Nanobody design against GpW protein from Alphaproteobacteria

Target, GpW protein: MASVTEMQQRLEALLEARDSGALTVRHGDKSVTYRSDSEMAAAIASLEDRISAAQGLRPSRIIYPRTSKGY

Starting nanobody, numbered sequentially along the chain like the target: QVQLVESGGGLAQAGGSLRLSCAASGRTSSLIVSAWFRQPPGKEREFVAAGLSYSGSTYYADSVKGRFTISRDNAKNTVYLQMNSLKPEDTAVYYCAADRRITNVYSGNYAYWGQGTQVTVSS

In silico complex, binder last:
């Protein structure tokens, strides 16, 4: 089971890669190359919910896929 | 560095509505959580609402559920708080907050804060 700390670190790496326009995310000796920016966004969304759930947070709204629109 | 600026506060009557905005500027693409807090007169700052930018999950204080709605326009880097069915108890300075990390959204442990906007609800 990935710790909250490990998931936060992966989330930060994904965000940093998106900021630089990269599709490859490196963590330690391993790397993951995503097929698109929207695949990276989906991975970030999954990590957001996993980190929140690991902290006992219970969302009030139905989760929507993210594009250019807000929540 | 990120700057947050709230707007939309003012005077409303009980039962009325206001919409607050929080415009973010600077390196905003990595802000993944946004929240609203409020500080009523003579009281400690308290949580109002939060949203996760990518998943769209939202969180509300019990006192505002069903009346307030948090939303985000990613193209404008702006977070909103739609406040309906206002009560005098909603009178407070409202602050927006944001962070690149997800911790306890209720706790006020956010890296970036706005300066606040006053909301006054009269009966």
């Amino acid at each position: 089971m990935a710790s909250v700390t490990e998931m936060q670190q992966r989330l930060e790496a994904l965000l940093e890669a998106r900021d630089s326009g990269a599709l490859t995310v490196r963590h330690g000796d391993k790397s993951v190359t995503y097929r698109s920016d929207s695949e990276m966004a989906a991975a970030i969304a999954s990590l957001e919910d996993r980190i929140s759930a690991a902290q006992g947070l219970r969302p009030s709204r139905i989760i929507y896929p993210r594009t250019s629109k807000g929540y | 560095q990120v700057q947050l600026v709230e707007s939309g506060g003012g005077l409303a009557q009980a039962g009325g509505s206001l919409r607050l905005s929080c415009a973010a500027s600077g390196r905003t693409s990595s802000l993944i959580v946004s929240a609203w807090f409020r500080q009523p007169p003579g009281k400690e700052r308290e949580f109002v609402a939060a949203g996760l930018s990518y998943s769209g999950s939202t969180y509300y204080a019990d006192s505002v559920k069903g009346r307030f709605t948090i939303s985000r326009d990613n193209a404008k880097n702006t977070v909103y708080l739609q406040m309906n069915s206002l009560k005098p108890e909603d009178t407070a300075v409202y602050y927006c907050a944001a962070d690149r990390r997800i911790t306890n959204v209720y706790s006020g442990n956010y890296a970036y804060w706005g300066q606040g906007t006053q909301v006054t609800v009269s009966s």

All structures here are computed, and every change in binding is a model's prediction rather than a measurement.

In the first trial, Leu52Phe/Thr58Ile is predicted to strengthen the interaction over the starting design. Both positions lie in CDR2. The phenylalanine keeps leucine's contact with target Glu48 and also reaches target Ser52. The isoleucine extends backbone pairing from target Ser60 to Arg61, and adds packing against target Arg61 and Ile63 to that against Tyr71. Larger nonpolar surfaces plausibly fit better here, though neither change can take the credit alone. This design becomes the current lead.

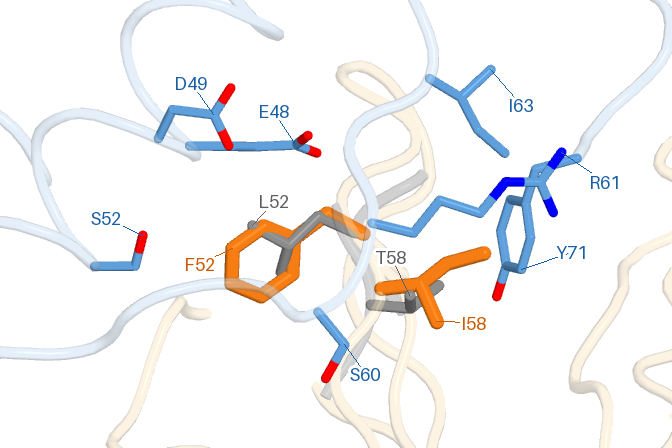
Leu52Phe/Thr58Ile near target Glu48, Ser52, Ser60, Arg61, Ile63 and Tyr71, with old side chains gray, new ones orange and target residues blue. These views use one predicted model apiece and draw its polar contacts as dashes; the text follows the consensus of the predictions, so the two can differ.

Per the model, Arg101Lys in CDR3 probably lowers affinity. Lysine keeps arginine's salt bridge to target Glu12, and binder Ile102 gains a contact with target Leu11, so the contacts do not explain the drop. Arg101 stays.

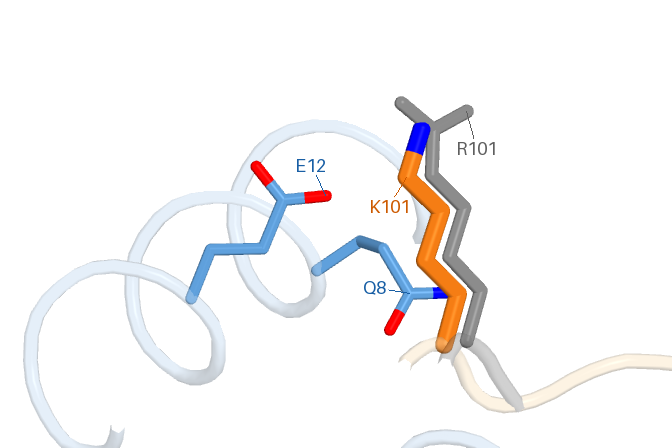
Arg101Lys with target Gln8 and Glu12.

The model suggests that Tyr59His leaves affinity far lower than before, and it finds no reliable bound arrangement. In the lead, this CDR2 tyrosine hydrogen-bonds to target Ser52 and lies against target Leu57, Arg58 and Pro59. The shorter, more polar histidine probably cannot serve both the helix and the loop that follows it. Tyr59 is kept.

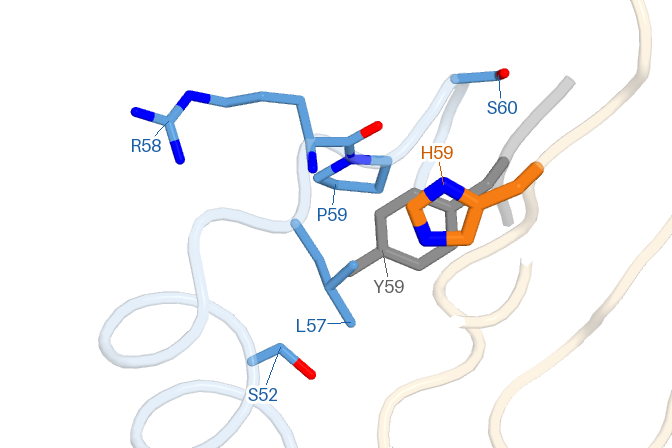
Tyr59His with target Ser52, Leu57, Arg58, Pro59 and Ser60.

With Phe52Leu/Gly56Pro, the binder is likely much looser than the current lead, and its placement is uncertain. Binder Phe52 had packed against target Glu48 and Ser52, while Gly56 paired with the backbone of target Ile63. Proline has no amide hydrogen and restricts the backbone, so it may distort CDR2. It is the likelier cause, since leucine was tolerated at the start. Both changes are dropped.

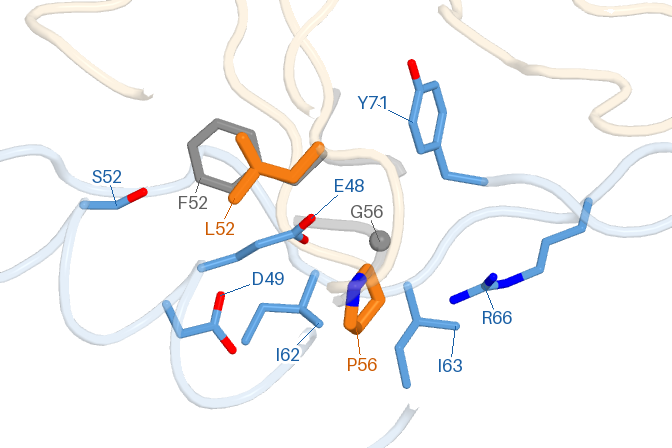
Phe52Leu/Gly56Pro with target Glu48, Asp49, Ser52, Ile62 and Ile63.

The Ser57Tyr/Ile58Glu variant loses predicted strength against the lead. The tyrosine preserves serine's hydrogen bond to target Asp49 and adds packing, including against target Arg61. The glutamate, however, keeps only the backbone bond to target Ser60, giving up isoleucine's contacts with target Arg61, Ile63 and Tyr71. A charged group may suit that patch poorly. Binder Ser55 also loses target Ala45 and Asp49, and the pair is set aside.

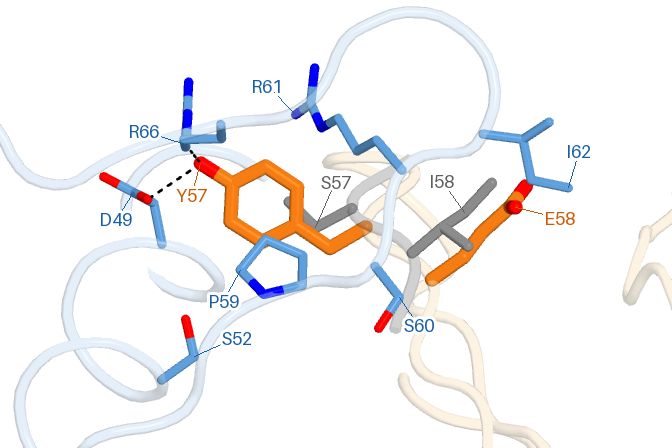
Ser57Tyr/Ile58Glu with target Asp49, Pro59, Ser60 and Arg61.

Gly51Ala/Ser55Ala, both in CDR2, probably reduces affinity, according to the model. Without its hydroxyl, binder position 55 loses the side-chain hydrogen bonds to target Glu48 and Asp49, though its backbone bond remains. Position 51 loses a faint contact with target Tyr71, and framework Ile70 and Arg72 lose interactions with that residue too. Either change could be responsible, and neither is kept.

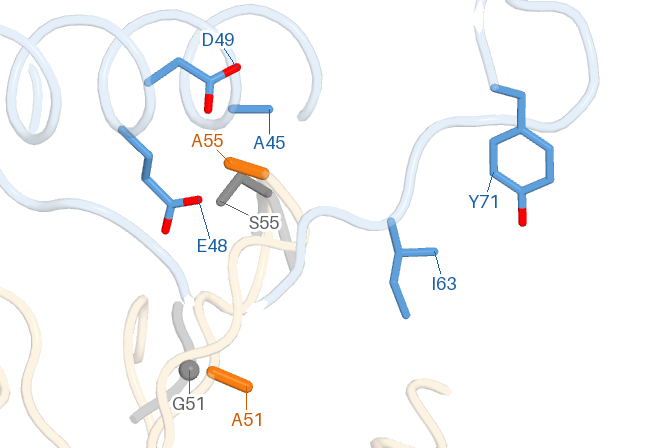
Gly51Ala/Ser55Ala with target Ala45, Glu48, Asp49 and Tyr71.

Modelling suggests that Ile32Asn/Ile58Gly leaves affinity far lower, with no dependable complex. Ile32 in CDR1 had covered target Leu11 and Leu15, a nonpolar patch ill suited to a polar amide. Glycine at binder position 58 removes the side chain that met target Arg61, Ile63 and Tyr71. Weakening both sites together probably costs too much, and the lead stands.

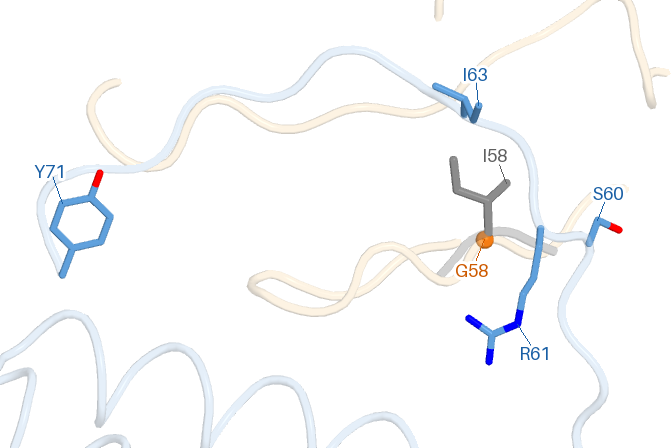
Ile58Gly with target Ser60, Arg61, Ile63 and Tyr71.

Tyr59Ile/Arg101Tyr likely binds much more loosely than the lead and cannot be placed with confidence. Isoleucine lacks the ring and hydroxyl that binder Tyr59 presents to target Ser52 and the adjoining loop. A neutral tyrosine cannot replace the salt bridge from binder Arg101 to target Glu12. The effects cannot be separated, and both changes are discarded.

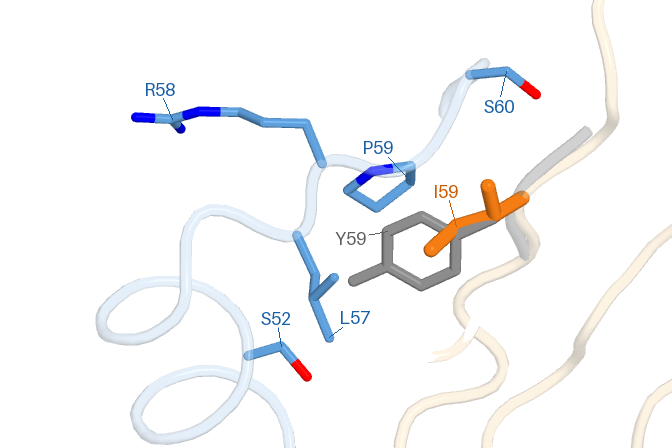
Tyr59Ile with target Ser52, Leu57, Arg58, Pro59 and Ser60.

The interaction made by the Ile32Val variant gains strength over the lead in the prediction. Valine still covers target Leu11 and Leu15 and now touches target Glu48, while binder Ile102 gains a backbone hydrogen bond to target Gln55. Binder Gly56 and Ile58 lose their contacts with target Ile63. A slightly smaller nonpolar group may let the nanobody settle better against the helices. This is the new lead.

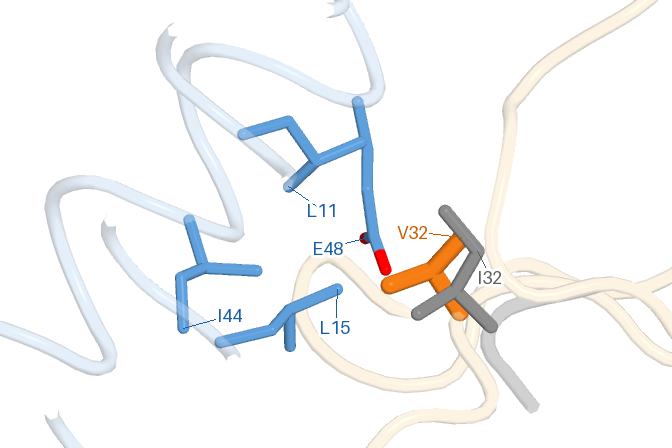
Ile32Val with target Leu11, Leu15, Ile44 and Glu48.

Per the model, Ser55Thr/Ser57Ala/Val105Ile probably lowers affinity. The threonine still hydrogen-bonds to target Glu48, but both serines' bonds to target Asp49 disappear, and the alanine no longer packs against target Pro59. In CDR3, isoleucine meets target Leu57 as valine did. Leaving Asp49 without these partners is a plausible cause, although binder Tyr59 and Asn104 also lose hydrogen bonds. The lead is unchanged.

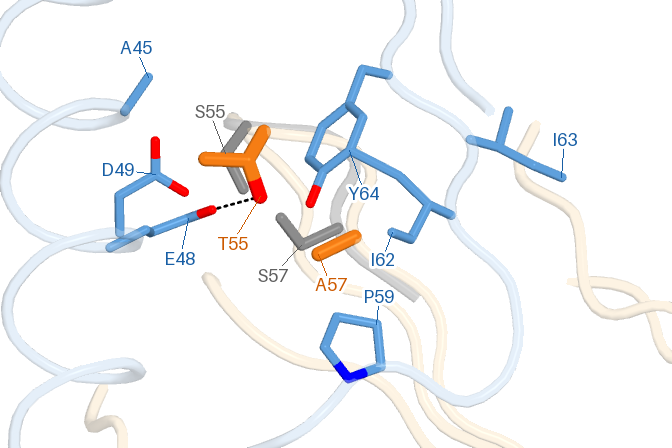
Ser55Thr/Ser57Ala with target Ala45, Glu48, Asp49, Pro59 and Ile63.

The model puts affinity far lower after Tyr54Gly/Ser55His/Ser57Gly and offers no trustworthy binding mode. Binder Tyr54 had packed against target Leu15, Ala41, Ile44, Ala45 and Glu48, and hydrogen-bonded to target Arg18. Glycine would leave that site empty, while the other changes remove the hydroxyls facing target Glu48 and Asp49. So much of CDR2 is altered that no single change can be blamed, and none is adopted.

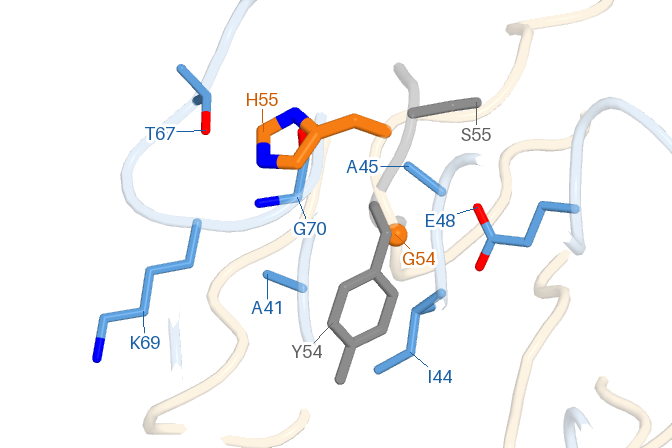
Tyr54Gly/Ser55His with target Ala41, Ile44, Ala45 and Glu48.

With Ile58Ser/Tyr59Asn/Ile102Val, binding is likely far looser than in the lead. The serine loses backbone pairing with target Ser60. The asparagine loses tyrosine's bond to target Ser52 and only grazes the following loop. In CDR3, the valine keeps isoleucine's packing against target Glu48, Ile51 and Ser52 but loses the backbone bond to Gln55. The damage appears concentrated in CDR2, where small polar groups replace bulky ones. The variant is dropped.

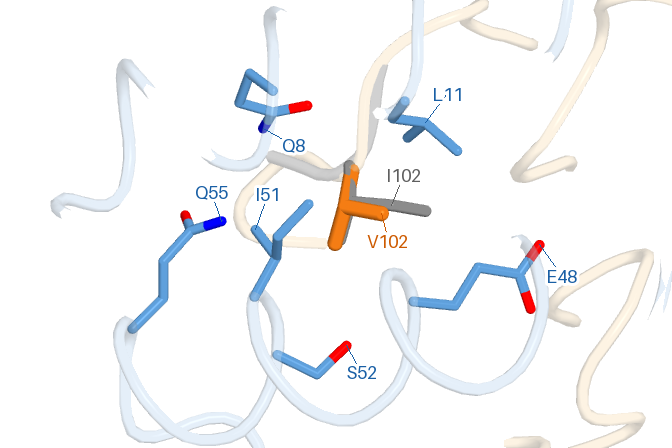
Ile102Val with target Gln8, Glu48, Ile51, Ser52 and Gln55.

The Ser30Arg/Phe52Leu variant keeps roughly the lead's predicted strength. In CDR1, where serine scarcely reached the target, arginine packs against target Leu15 and Glu16 and forms a salt bridge with Asp19, while binder Arg27 loses its own bridge to that aspartate. The leucine gives up phenylalanine's contact with target Ser52. A gain and a loss may cancel, or both changes may matter little. The lead stays.

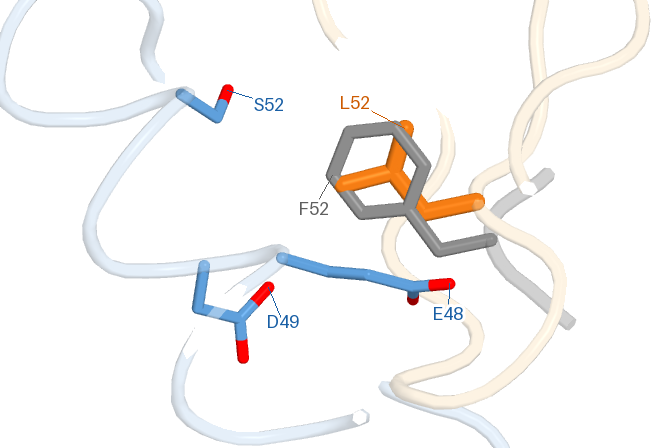
Phe52Leu with target Glu48, Asp49 and Ser52.

According to the model, Phe52Tyr/Gly56Ser/Thr103Arg probably lowers affinity sharply, leaving no convincing complex. Binder Gly56 had no steady contact and Thr103 in CDR3 only brushed the target, so lost contacts explain little. An added hydroxyl might crowd the site at target Glu48 and Ser52, or the CDR2 turn might need glycine's flexibility. None of these changes is kept.

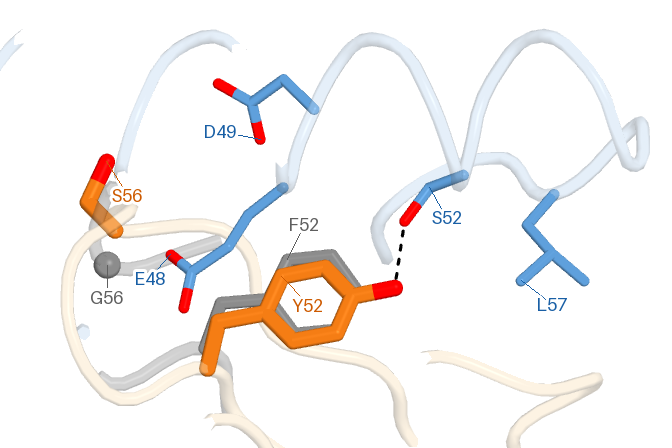
Phe52Tyr/Gly56Ser with target Glu48, Asp49, Ser52 and Leu57.

The model suggests that Arg100His/Thr103Val/Asn104Ser, all in CDR3, leaves affinity lower than before. Binder positions 100 and 103 make only marginal contact either way. The clearest loss is at 104, where asparagine packed against target Leu57 and made a backbone hydrogen bond to target Gln55, and serine hardly reaches either. That may account for the decline, and the lead is retained.

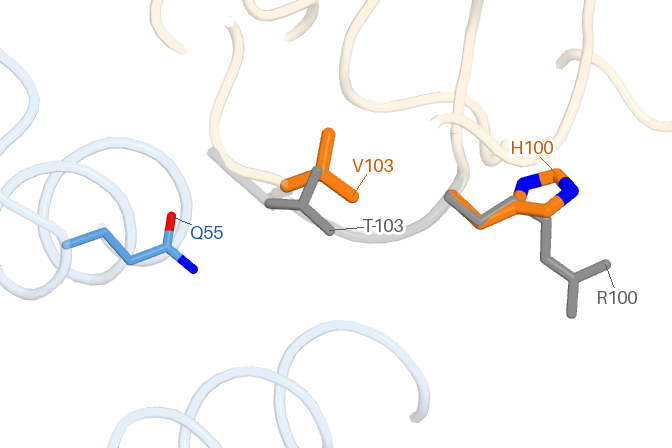
Arg100His/Thr103Val with target Gln55.

Phe52Leu/Thr103Arg is likely a looser binder than the lead. Leucine again keeps target Glu48 but loses target Ser52, and the arginine, like threonine, only skims target Gln8, Gln55 and Leu57. This fits a preference for phenylalanine at binder position 52, though the arginine may carry its own cost. Both changes are left out.

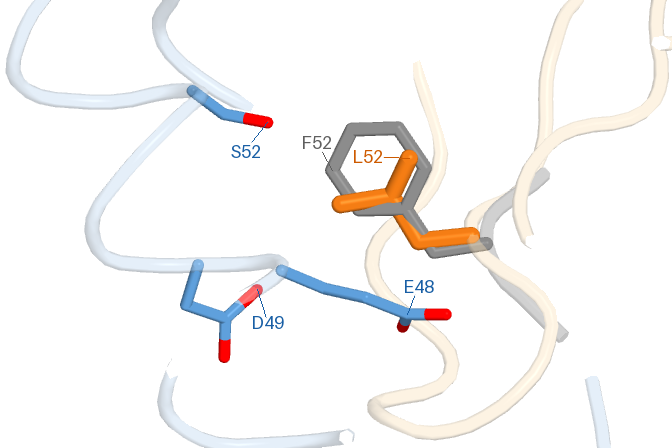
Phe52Leu with target Glu48, Asp49 and Ser52.

The Ser30Arg/Ser53Tyr/Arg100Asp variant gains predicted strength over the lead. Arg30 again contacts target Leu15, Glu16 and Asp19, and this time binder Arg27 keeps its salt bridge. In CDR2, where serine barely met target Glu48, Tyr53 makes a backbone hydrogen bond to it and packs against target Tyr71, which also gains a hydrogen bond from binder Ser34. Position 100 remains peripheral. The new CDR1 and CDR2 contacts plausibly drive the gain, though no change is isolated. All three are carried forward.

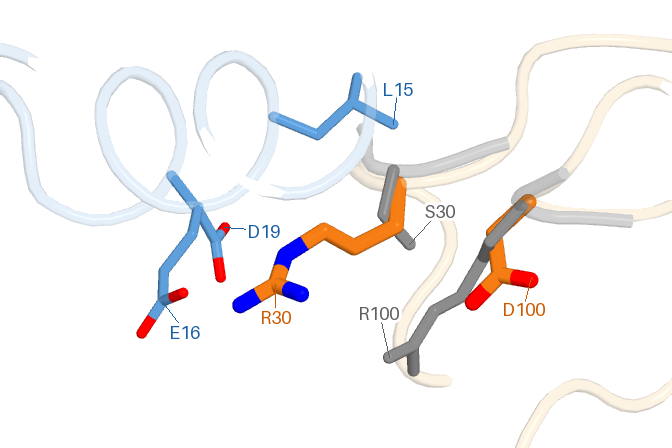
Ser30Arg/Arg100Asp with target Leu15, Glu16 and Asp19.

The best design overall carries Ser30Arg/Ile32Val/Leu52Phe/Ser53Tyr/Thr58Ile/Arg100Asp. It is predicted to bind far better than the start, with moderate confidence in the modelled interface.

Final nanobody: QVQLVESGGGLAQAGGSLRLSCAASGRTSRLVVSAWFRQPPGKEREFVAAGFYYSGSIYYADSVKGRFTISRDNAKNTVYLQMNSLKPEDTAVYYCAADDRITNVYSGNYAYWGQGTQVTVSS

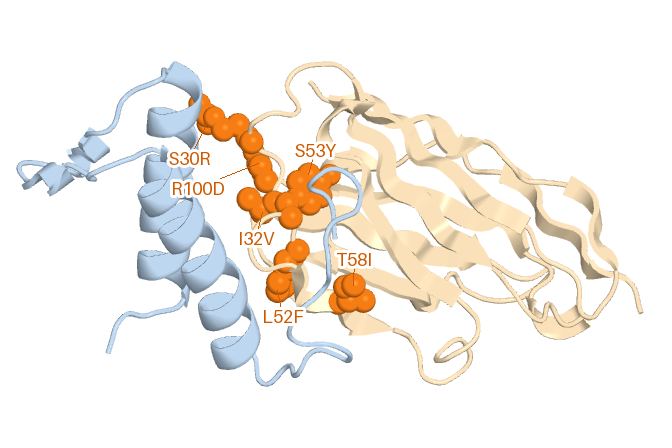
The final complex, with the target pale blue, the binder pale orange and side chains that differ from the start as orange spheres.

The predictions favor an interface built around CDR2. Binder Tyr54 covers the target's nonpolar helical surface and bonds to its Arg18, while binder Tyr59 links target Ser52 to the following loop. Small hydroxyl side chains at binder positions 55 and 57 suit target Glu48 and Asp49. The best design also sets Phe52 against target Glu48 and Ser52, Tyr53 and Ile58 against target Tyr71, and the Ile58 backbone along target Ser60 and Arg61.

In CDR1, the predictions favor a compact nonpolar valine at 32 over target Leu11 and Leu15, with arginines at 27 and 30 facing target Asp19. In CDR3, Ile102 and Asn104 hold the stretch from target Glu48 to Leu57, and arginine is preferred to lysine at 101, although its salt bridge is not among the final contacts.

The predictions argue against replacing binder Tyr59, since every variant that does so fares far worse. With less certainty, because these changes come in combinations, they also disfavor removing Tyr54, replacing Gly56, stripping the hydroxyls at 55 and 57, putting a polar residue at 32, or swapping Ile58 for a small or charged one.